Designing a minibinder for Corallincola polyhydroxyalkanoic acid synthase

How can a small protein cover oily side chains without stranding the charged ones beside them? That is the problem posed by this largely helical site on polyhydroxyalkanoic acid synthase from Corallincola. All structures and outcomes here are computed, so every statement about binding is a prediction from a modeled interface, not a measurement.

The target, possibly a single domain of the enzyme: MAAILLVRAHDLGHDKVRELSEKVADKLAEKYGIEWQWQEELLIFTHDGGADGHLRPTEHQLEISIKLGFMLSLFKDSIETSINEQLDRLLS

The starting 94-residue binder: SEERKKIIKELFKKIEKAKKKFKKALENGASDEKLVEILRSILELFSELLIEKGYYKEAKYILIFFDIYPEEGKIDFEKLLKRIEDAEKKLKNQ

Predicted starting complex, target first:
């Protein structure tokens, strides 16, 4: 089992980082087929192939935490790279 | 059940042969294209193994994710092979 943990600082404020979190989740849904929903301050997501995680947007940070099942762990590097590229574009 | 056990045993043998072919190609400096071709054949066998072991969701997605993976163009083949071997060991213990 592998994990991805990313933390990014931002100056967008709470409302805009929540909107950004939705854009990240939508891109992951398009590319990998995750399902997502808000649960209070957490954007929670799952993948049918064996992944679950959340995005935690706060006033000054966006945290992304993902646990990968044994099969999806094979692709950890590709998934992490894709997320980092999305964050680079959206936070630029 | 006995037929399934025989199929699983043959799949593990085929996977071992394919892994040896991959390791030799890697040691001999084969092209990325050749390494991806062999690796995909290993994952096809792994998908069949997942089906026989009842991991239908995993089998459904493994090649889909692999086909996305090569598009990034930066594959650490030794690391990926190690991860495949670890997953294989977990399946043998079930």
């Amino acid at each position: 089992m592998a994990a991805i943990l990313l933390v990014r600082a931002h100056d967008l404020g709470h409302d805009k980082v929540r909107e950004l979190s939705e854009k990240v989740a939508d891109k992951l849904a398009e590319k990998y087929g995750i399902e997502w929903q808000w649960q209070e301050e957490l954007l929670i997501f799952t993948h049918d192939g064996g992944a679950d995680g959340h995005l935690r947007p706060t006033e000054h940070q966006l945290e992304i935490s993902i646990k990968l099942g044994f099969m999806l762990s094979l692709f950890k590097d590709s998934i992490e790279t894709s997320i980092n590229e999305q964050l680079d574009r959206l936070l630029s | 059940s006995e037929e399934r056990k025989k199929i699983i045993k043959e799949l593990f043998k085929k996977i071992e042969k394919a892994k040896k072919k991959f390791k030799k190609a890697l040691e001999n400096g084969a092209s990325d294209e050749k390494l991806v071709e062999i690796l995909r054949s290993i994952l096809e066998l792994f998908s069949e193994l997942l089906i026989e072991k009842g991991y239908y969701k995993e089998a459904k997605y493994i090649l889909i994710f692999f086909d996305i993976y090569p598009e990034e163009g930066k594959i650490d083949f030794e690391k990926l092979l190690k991860r495949i071997e670890d997953a294989e060991k977990k399946l043998k213990n079930q």

Substitutions are always in the binder. Each mutant is made from and compared with the baseline, the best design so far.

1. What happens with I62W, Y69L and K90W? The mutant ranks far lower. In the baseline, I62 of helix 3 lies against the target's M71, L74 and F75, loop residue Y69 meets target F75 and S78, and K90 only grazes the site. Tryptophan may be too bulky at 62, but the mutant has no reliable placement to confirm this.

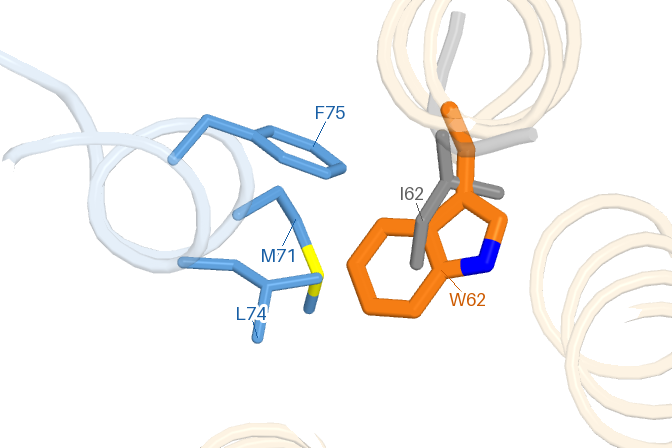
I62W beside target M71, L74 and F75, with the old side chain gray, the new one orange and target residues blue. These views use one predicted model apiece and draw its polar contacts as dashes; the text goes by what most predictions agree on, which may be fewer bonds.

2. How does the binder fare with K57R, E58R, I68Q and R83L? Computed binding goes down sharply, and the docking becomes uncertain. Leucine cannot keep the salt bridge from R83, in helix 4, to target D77, while glutamine puts a polar group where I68 meets target Y32. Either could contribute.

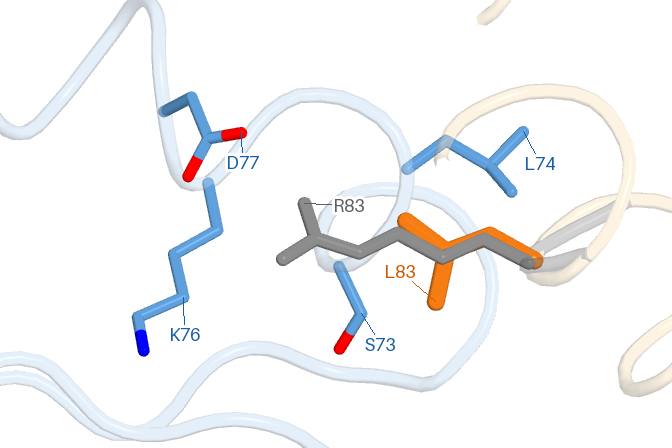
R83L near target L74, K76 and D77, with the mutant laid onto the earlier pose.

3. What follows from L43M, E58D, Y61N and F65M? Predicted affinity falls steeply, with no dependable model of the complex. Helix 3 gives up the ring of Y61, which covers target H47, D48 and G49, and that of F65, which sits among target Y32, H47, L72, F75 and I79. Smaller or floppier side chains probably fill these spaces poorly.

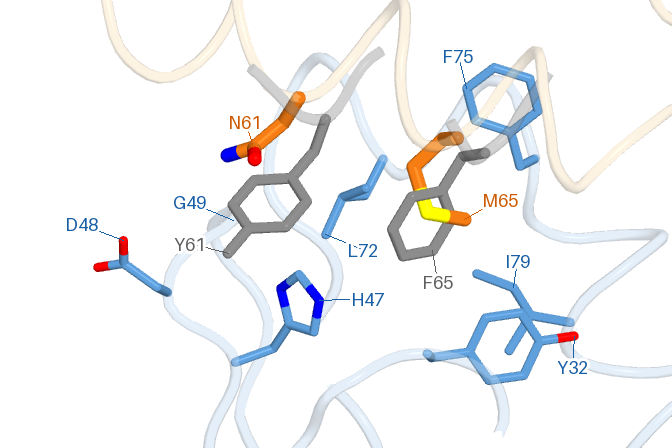
F65M and Y61N with target Y32, H47, D48, F75 and I79.

4. Where do Y61S, F65R and K79V leave the design? It comes out far behind in the prediction, its position unresolved. Arginine brings charge to the largely nonpolar surroundings of F65, serine cannot cover what Y61 does, and valine cannot replace K79's salt bridge to target D77.

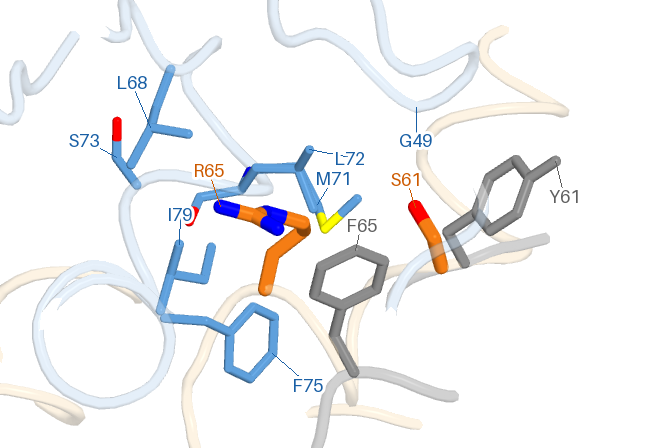
F65R and Y61S, laid onto the earlier pose, near target G49, L72, F75 and I79.

5. What is the effect of I62M, Y69Q and L80V? The mutant ranks much worse. M62 keeps target L74 and F75 but loses M71, which the binder's L50 picks up. Q69 no longer holds target F75 or S78, and the shorter V80 in helix 4 loses target L74. Thinner coverage of the hydrophobic patch is a likely cause.

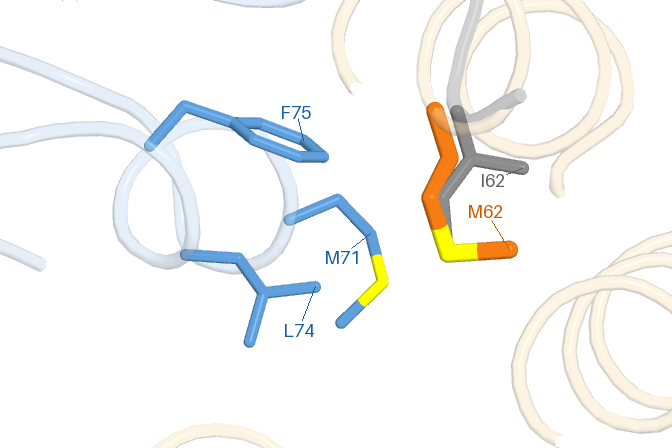
I62M beside target M71, L74 and F75.

6. How do F66L, Y69W, L80A and R83V perform together? Computed binding goes far down, and no trustworthy arrangement emerges. Side chains shrink at F66, which touches target F75, and at L80 and R83, which touch target L74. The enlarged ring at 69 is unlikely to replace that packing or R83's salt bridge.

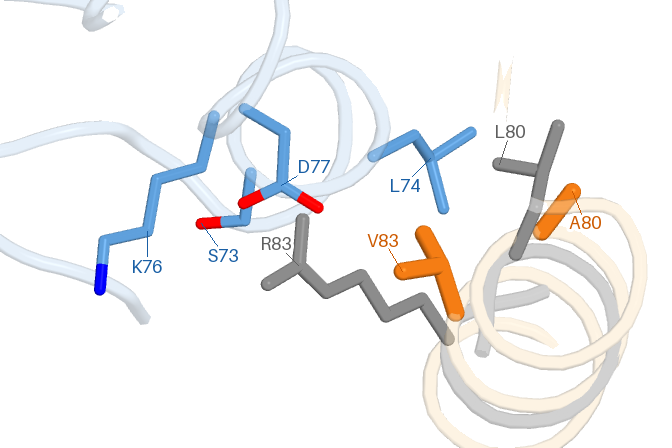
R83V and L80A near target L74 and D77, shown on the earlier design's pose.

7. What comes of Y61N, I62V and K90I? This mutant ranks far lower, and its binding mode is unclear. Valine trims just one carbon from I62, but asparagine also removes the neighboring ring that covers target H47 through G49. Helix 3 may be left with too little contact surface.

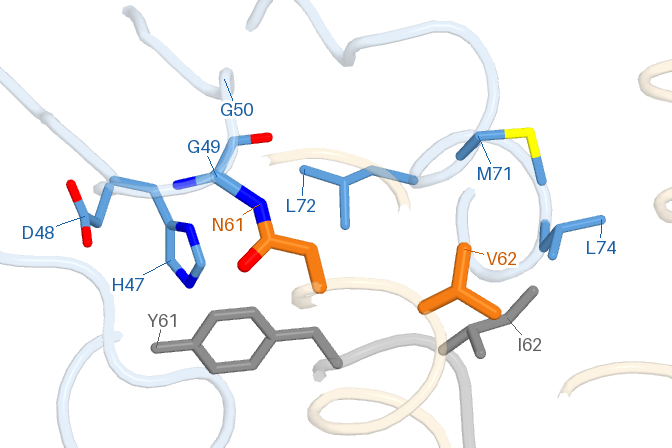
Y61N and I62V near target H47, D48, M71 and L74.

8. How does the prediction respond to Y69R, K79M and R83V? Predicted affinity falls heavily, without a settled geometry. Both K79 and R83 pair with target D77 in the baseline, and neither replacement carries a charge. Arginine also supplants the tyrosine beside target F75, so lost salt bridges are only one possible explanation.

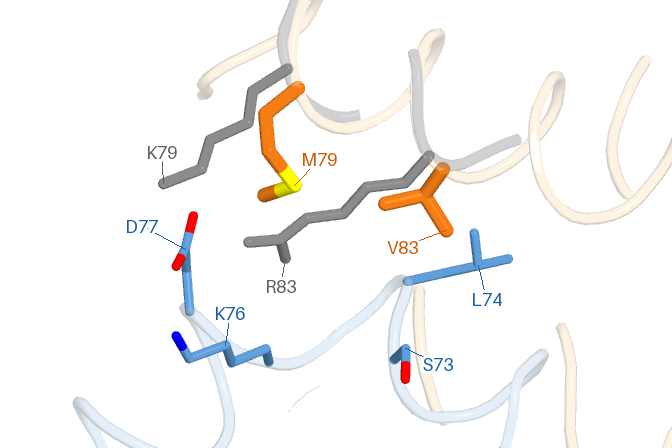
R83V and K79M superposed on the earlier pose, near target L74, K76 and D77.

9. What about E58Q, F65H, L80F and R83L? The design ranks much worse and cannot be placed with confidence. Histidine is smaller and more polar than F65, plausibly a poor match for target L72, F75 and I79. R83's charge also goes, while the effects of Q58 and F80 cannot be separated out.

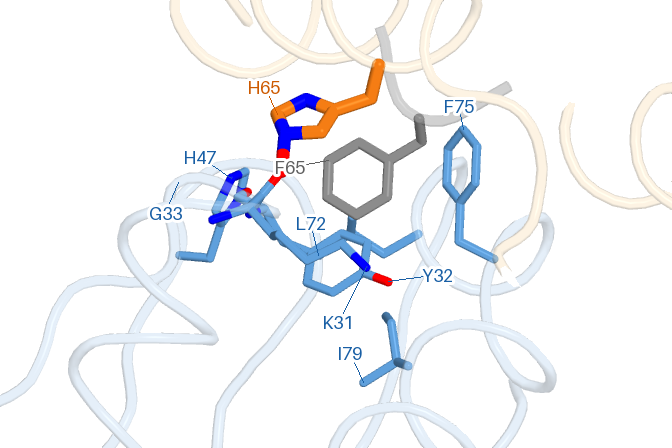
F65H among target Y32, H47, L72, F75 and I79.

10. What results from E27K, I68M, K79R and L80M? The mutant ranks higher, and all four substitutions enter the baseline. In the loop, M68 reaches target K31 as well as Y32. M80 adds target F75 to L74, although the binder's I84 loses L74. R79 preserves the salt bridge to target D77, and position 27 in helix 1 stays off the interface. Methionine's flexible reach may help, but no substitution is tested alone.

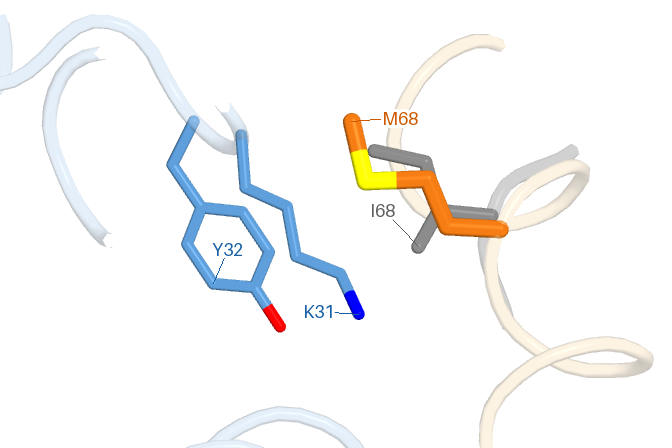
I68M next to target K31 and Y32.

11. How does this baseline take Y55F, Y61I, R83V and K90Q? Computed binding goes down a long way, leaving the complex poorly defined. Branched isoleucine lacks the flat face Y61 presents to target H47 through G49, and valine cannot pair with target D77. Both other substitutions alter neighbors of target F70, further blurring the cause.

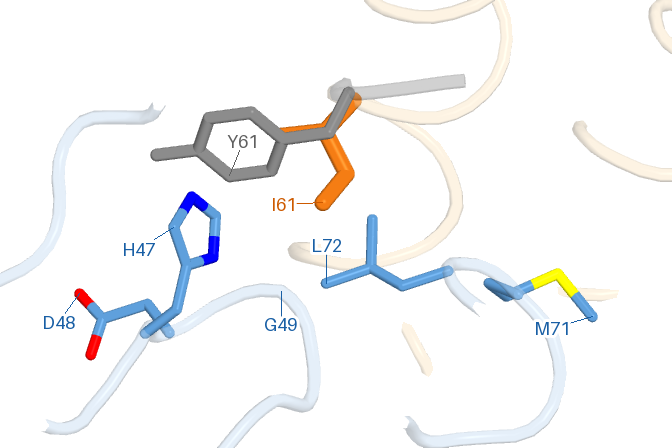
Y61I near target H47, D48 and G49.

12. What do Y55F, K57F and Y69F do? The mutant comes out far behind in the prediction. F55 still meets target F70, and F69 still meets target F75 and S78. F57 in helix 3 touches target D48 but cannot form lysine's salt bridge, and the binder's E58 loses target F70. A greasy ring against an acid may be costly, though the missing tyrosine hydroxyls could matter too.

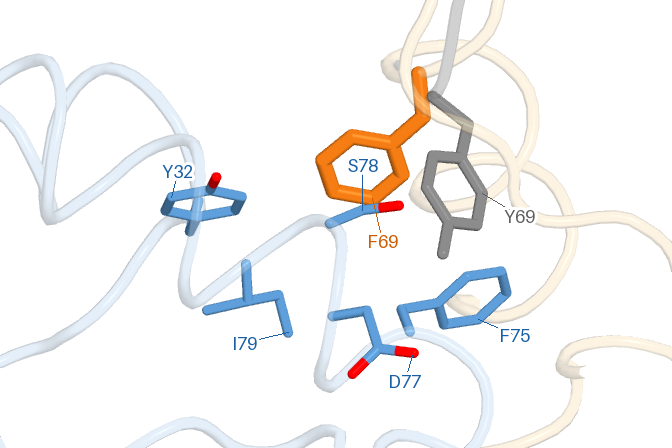
Y69F beside target F75, S78 and I79.

13. What is the outcome of L43I, K57F, Y69R and K90Y? Predicted affinity falls sharply, and the binder finds no convincing position. Target D48 again loses its lysine partner, while a charged side chain replaces Y69 beside target F75. Either change could outweigh whatever happens at 43 and 90.

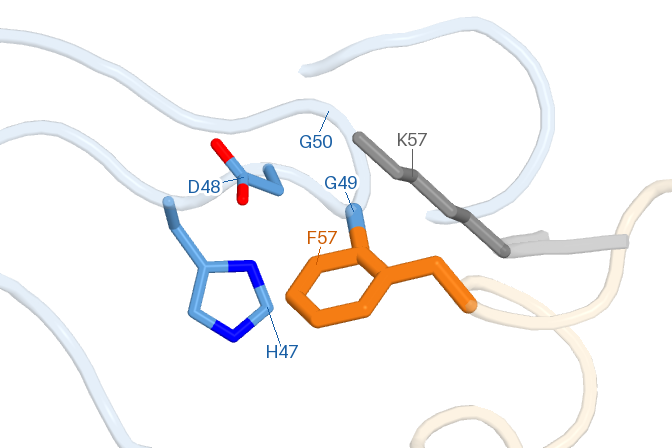
K57F near target H47, D48 and G49.

14. Where does a mutant with L50F, Y69Q, R83Y and K90Y land? It ranks worse. F50 in helix 2 adds target M71 to F70, while Q69 and Y90 keep their predecessors' partners. Y83 lies against target S73 and L74 but gives up the salt bridge to D77. The binder's E72 also loses its bridge to target K31, and M80 loses target L74 and F75. These losses apparently outweigh the added packing.

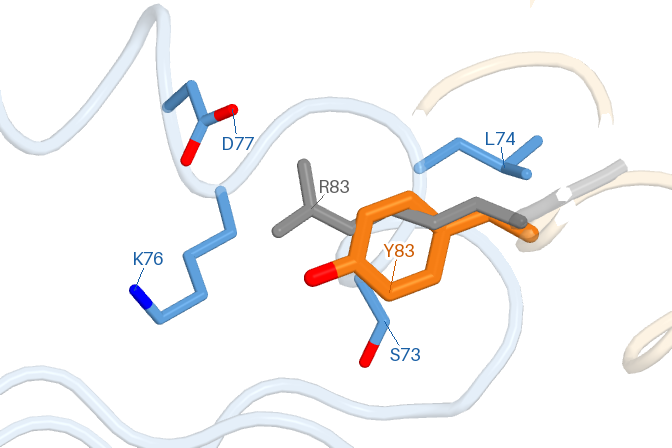
R83Y beside target S73, L74 and D77.

15. How do L50F, F65W, F66V and M80V turn out? The design ranks far lower, with its docking in doubt. Tryptophan may overfill the space F65 occupies, while the short valines may fall short of target F75, which both F66 and M80 reach. Hydrophobic character alone seems insufficient without the matching shape.

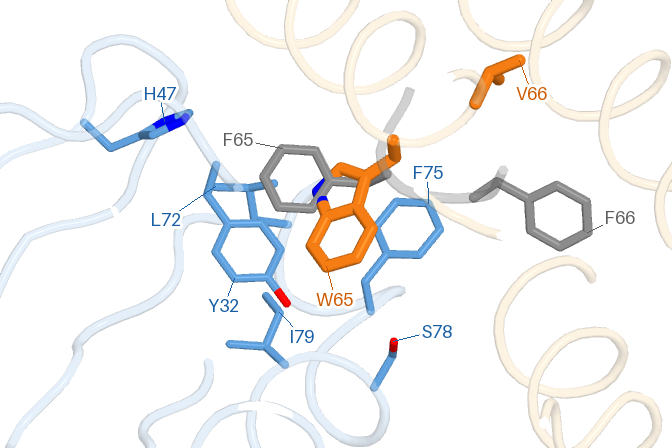
F65W and F66V near target Y32, H47, F75 and I79.

16. What changes with E58Q, M68I and K90Y? Predicted affinity rises, and this mutant becomes the baseline. Uncharged Q58 keeps target F70 and M71, the restored I68 holds target K31 and Y32, and Y90 in helix 4 adds target M1 to F70. The binder's loop contacts also shift: P70 meets target S78 and T81, and E71 gains a backbone hydrogen bond to target E85, while Y69 loses its partners and E72 its bridge to target K31. Less charge around target F70 may help, but Q58 and Y90 each also appear in lower-ranked mutants, so neither earns sole credit.

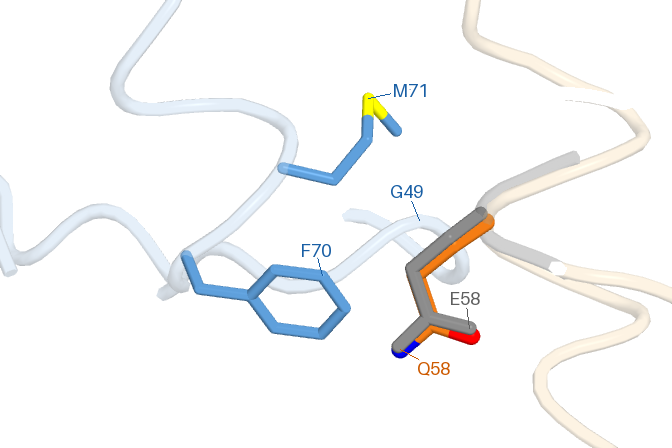
E58Q beside target G49, F70 and M71.

17. What is the result of K74L, D86N and A87V? The mutant ranks about the same, so the baseline stands. Binder positions 74 and 86 make no lasting target contact, while V87 in helix 4 firms up alanine's faint touch on target F70 and L74. Y69 regains target F75 and S78, but P70 loses target T81 and E71 its hydrogen bond to target E85. The gains and losses may cancel.

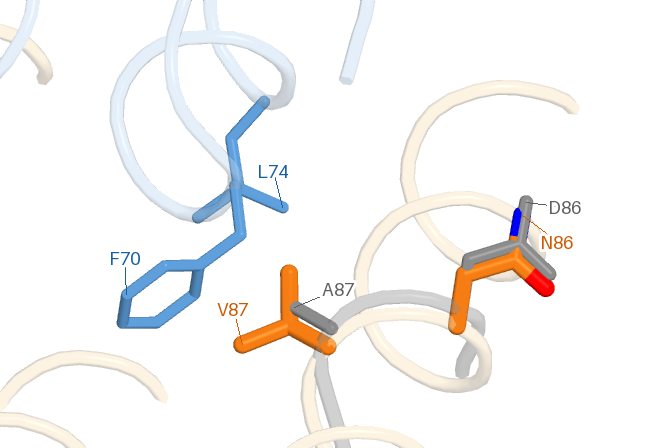
A87V and D86N near target F70 and L74.

The best design overall is mutant 16, which carries E27K, E58Q, K79R, L80M and K90Y. It ranks far higher than the start, with a confidently modeled interface.

Its sequence: SEERKKIIKELFKKIEKAKKKFKKALKNGASDEKLVEILRSILELFSELLIEKGYYKQAKYILIFFDIYPEEGKIDFERMLKRIEDAEKYLKNQ

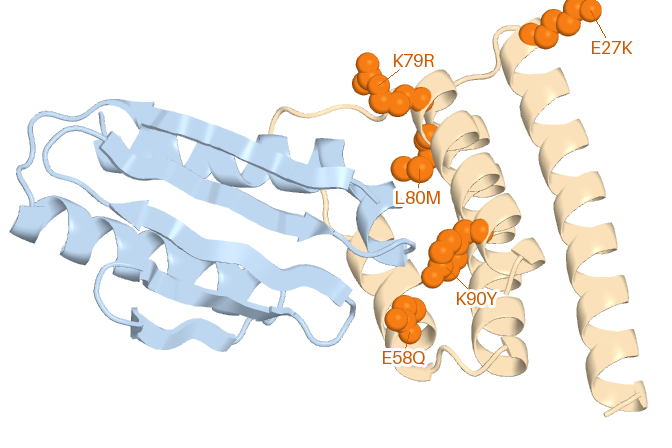
The final complex, with the target pale blue, the binder pale orange and side chains that differ from the start as orange spheres.

What does this target want from a binder? The predictions favor well-fitted hydrophobic cover for its F70, M71, L74 and F75. Helix 3 supplies much of this through I62, F65 and F66, while the binder's Y61 lays a ring across target H47 through G49. Binder residues L50, Y55, Q58, Y90 and L91 surround target F70.

At the edges, the predictions favor positive partners for the target's acids: K57 for D48, and R79 and R83 for D77. The binder's loop extends the interface, with I68 against target K31 and Y32, P70 against target S78 and T81, and E71 pairing with target R89.

The changes to avoid are replacing the binder's Y61, I62 or F65, shrinking 66 or 80, and removing the charge at 57, 79 or 83. Every mutant that does so ranks lower, although each carries several substitutions, so these preferences remain inferences.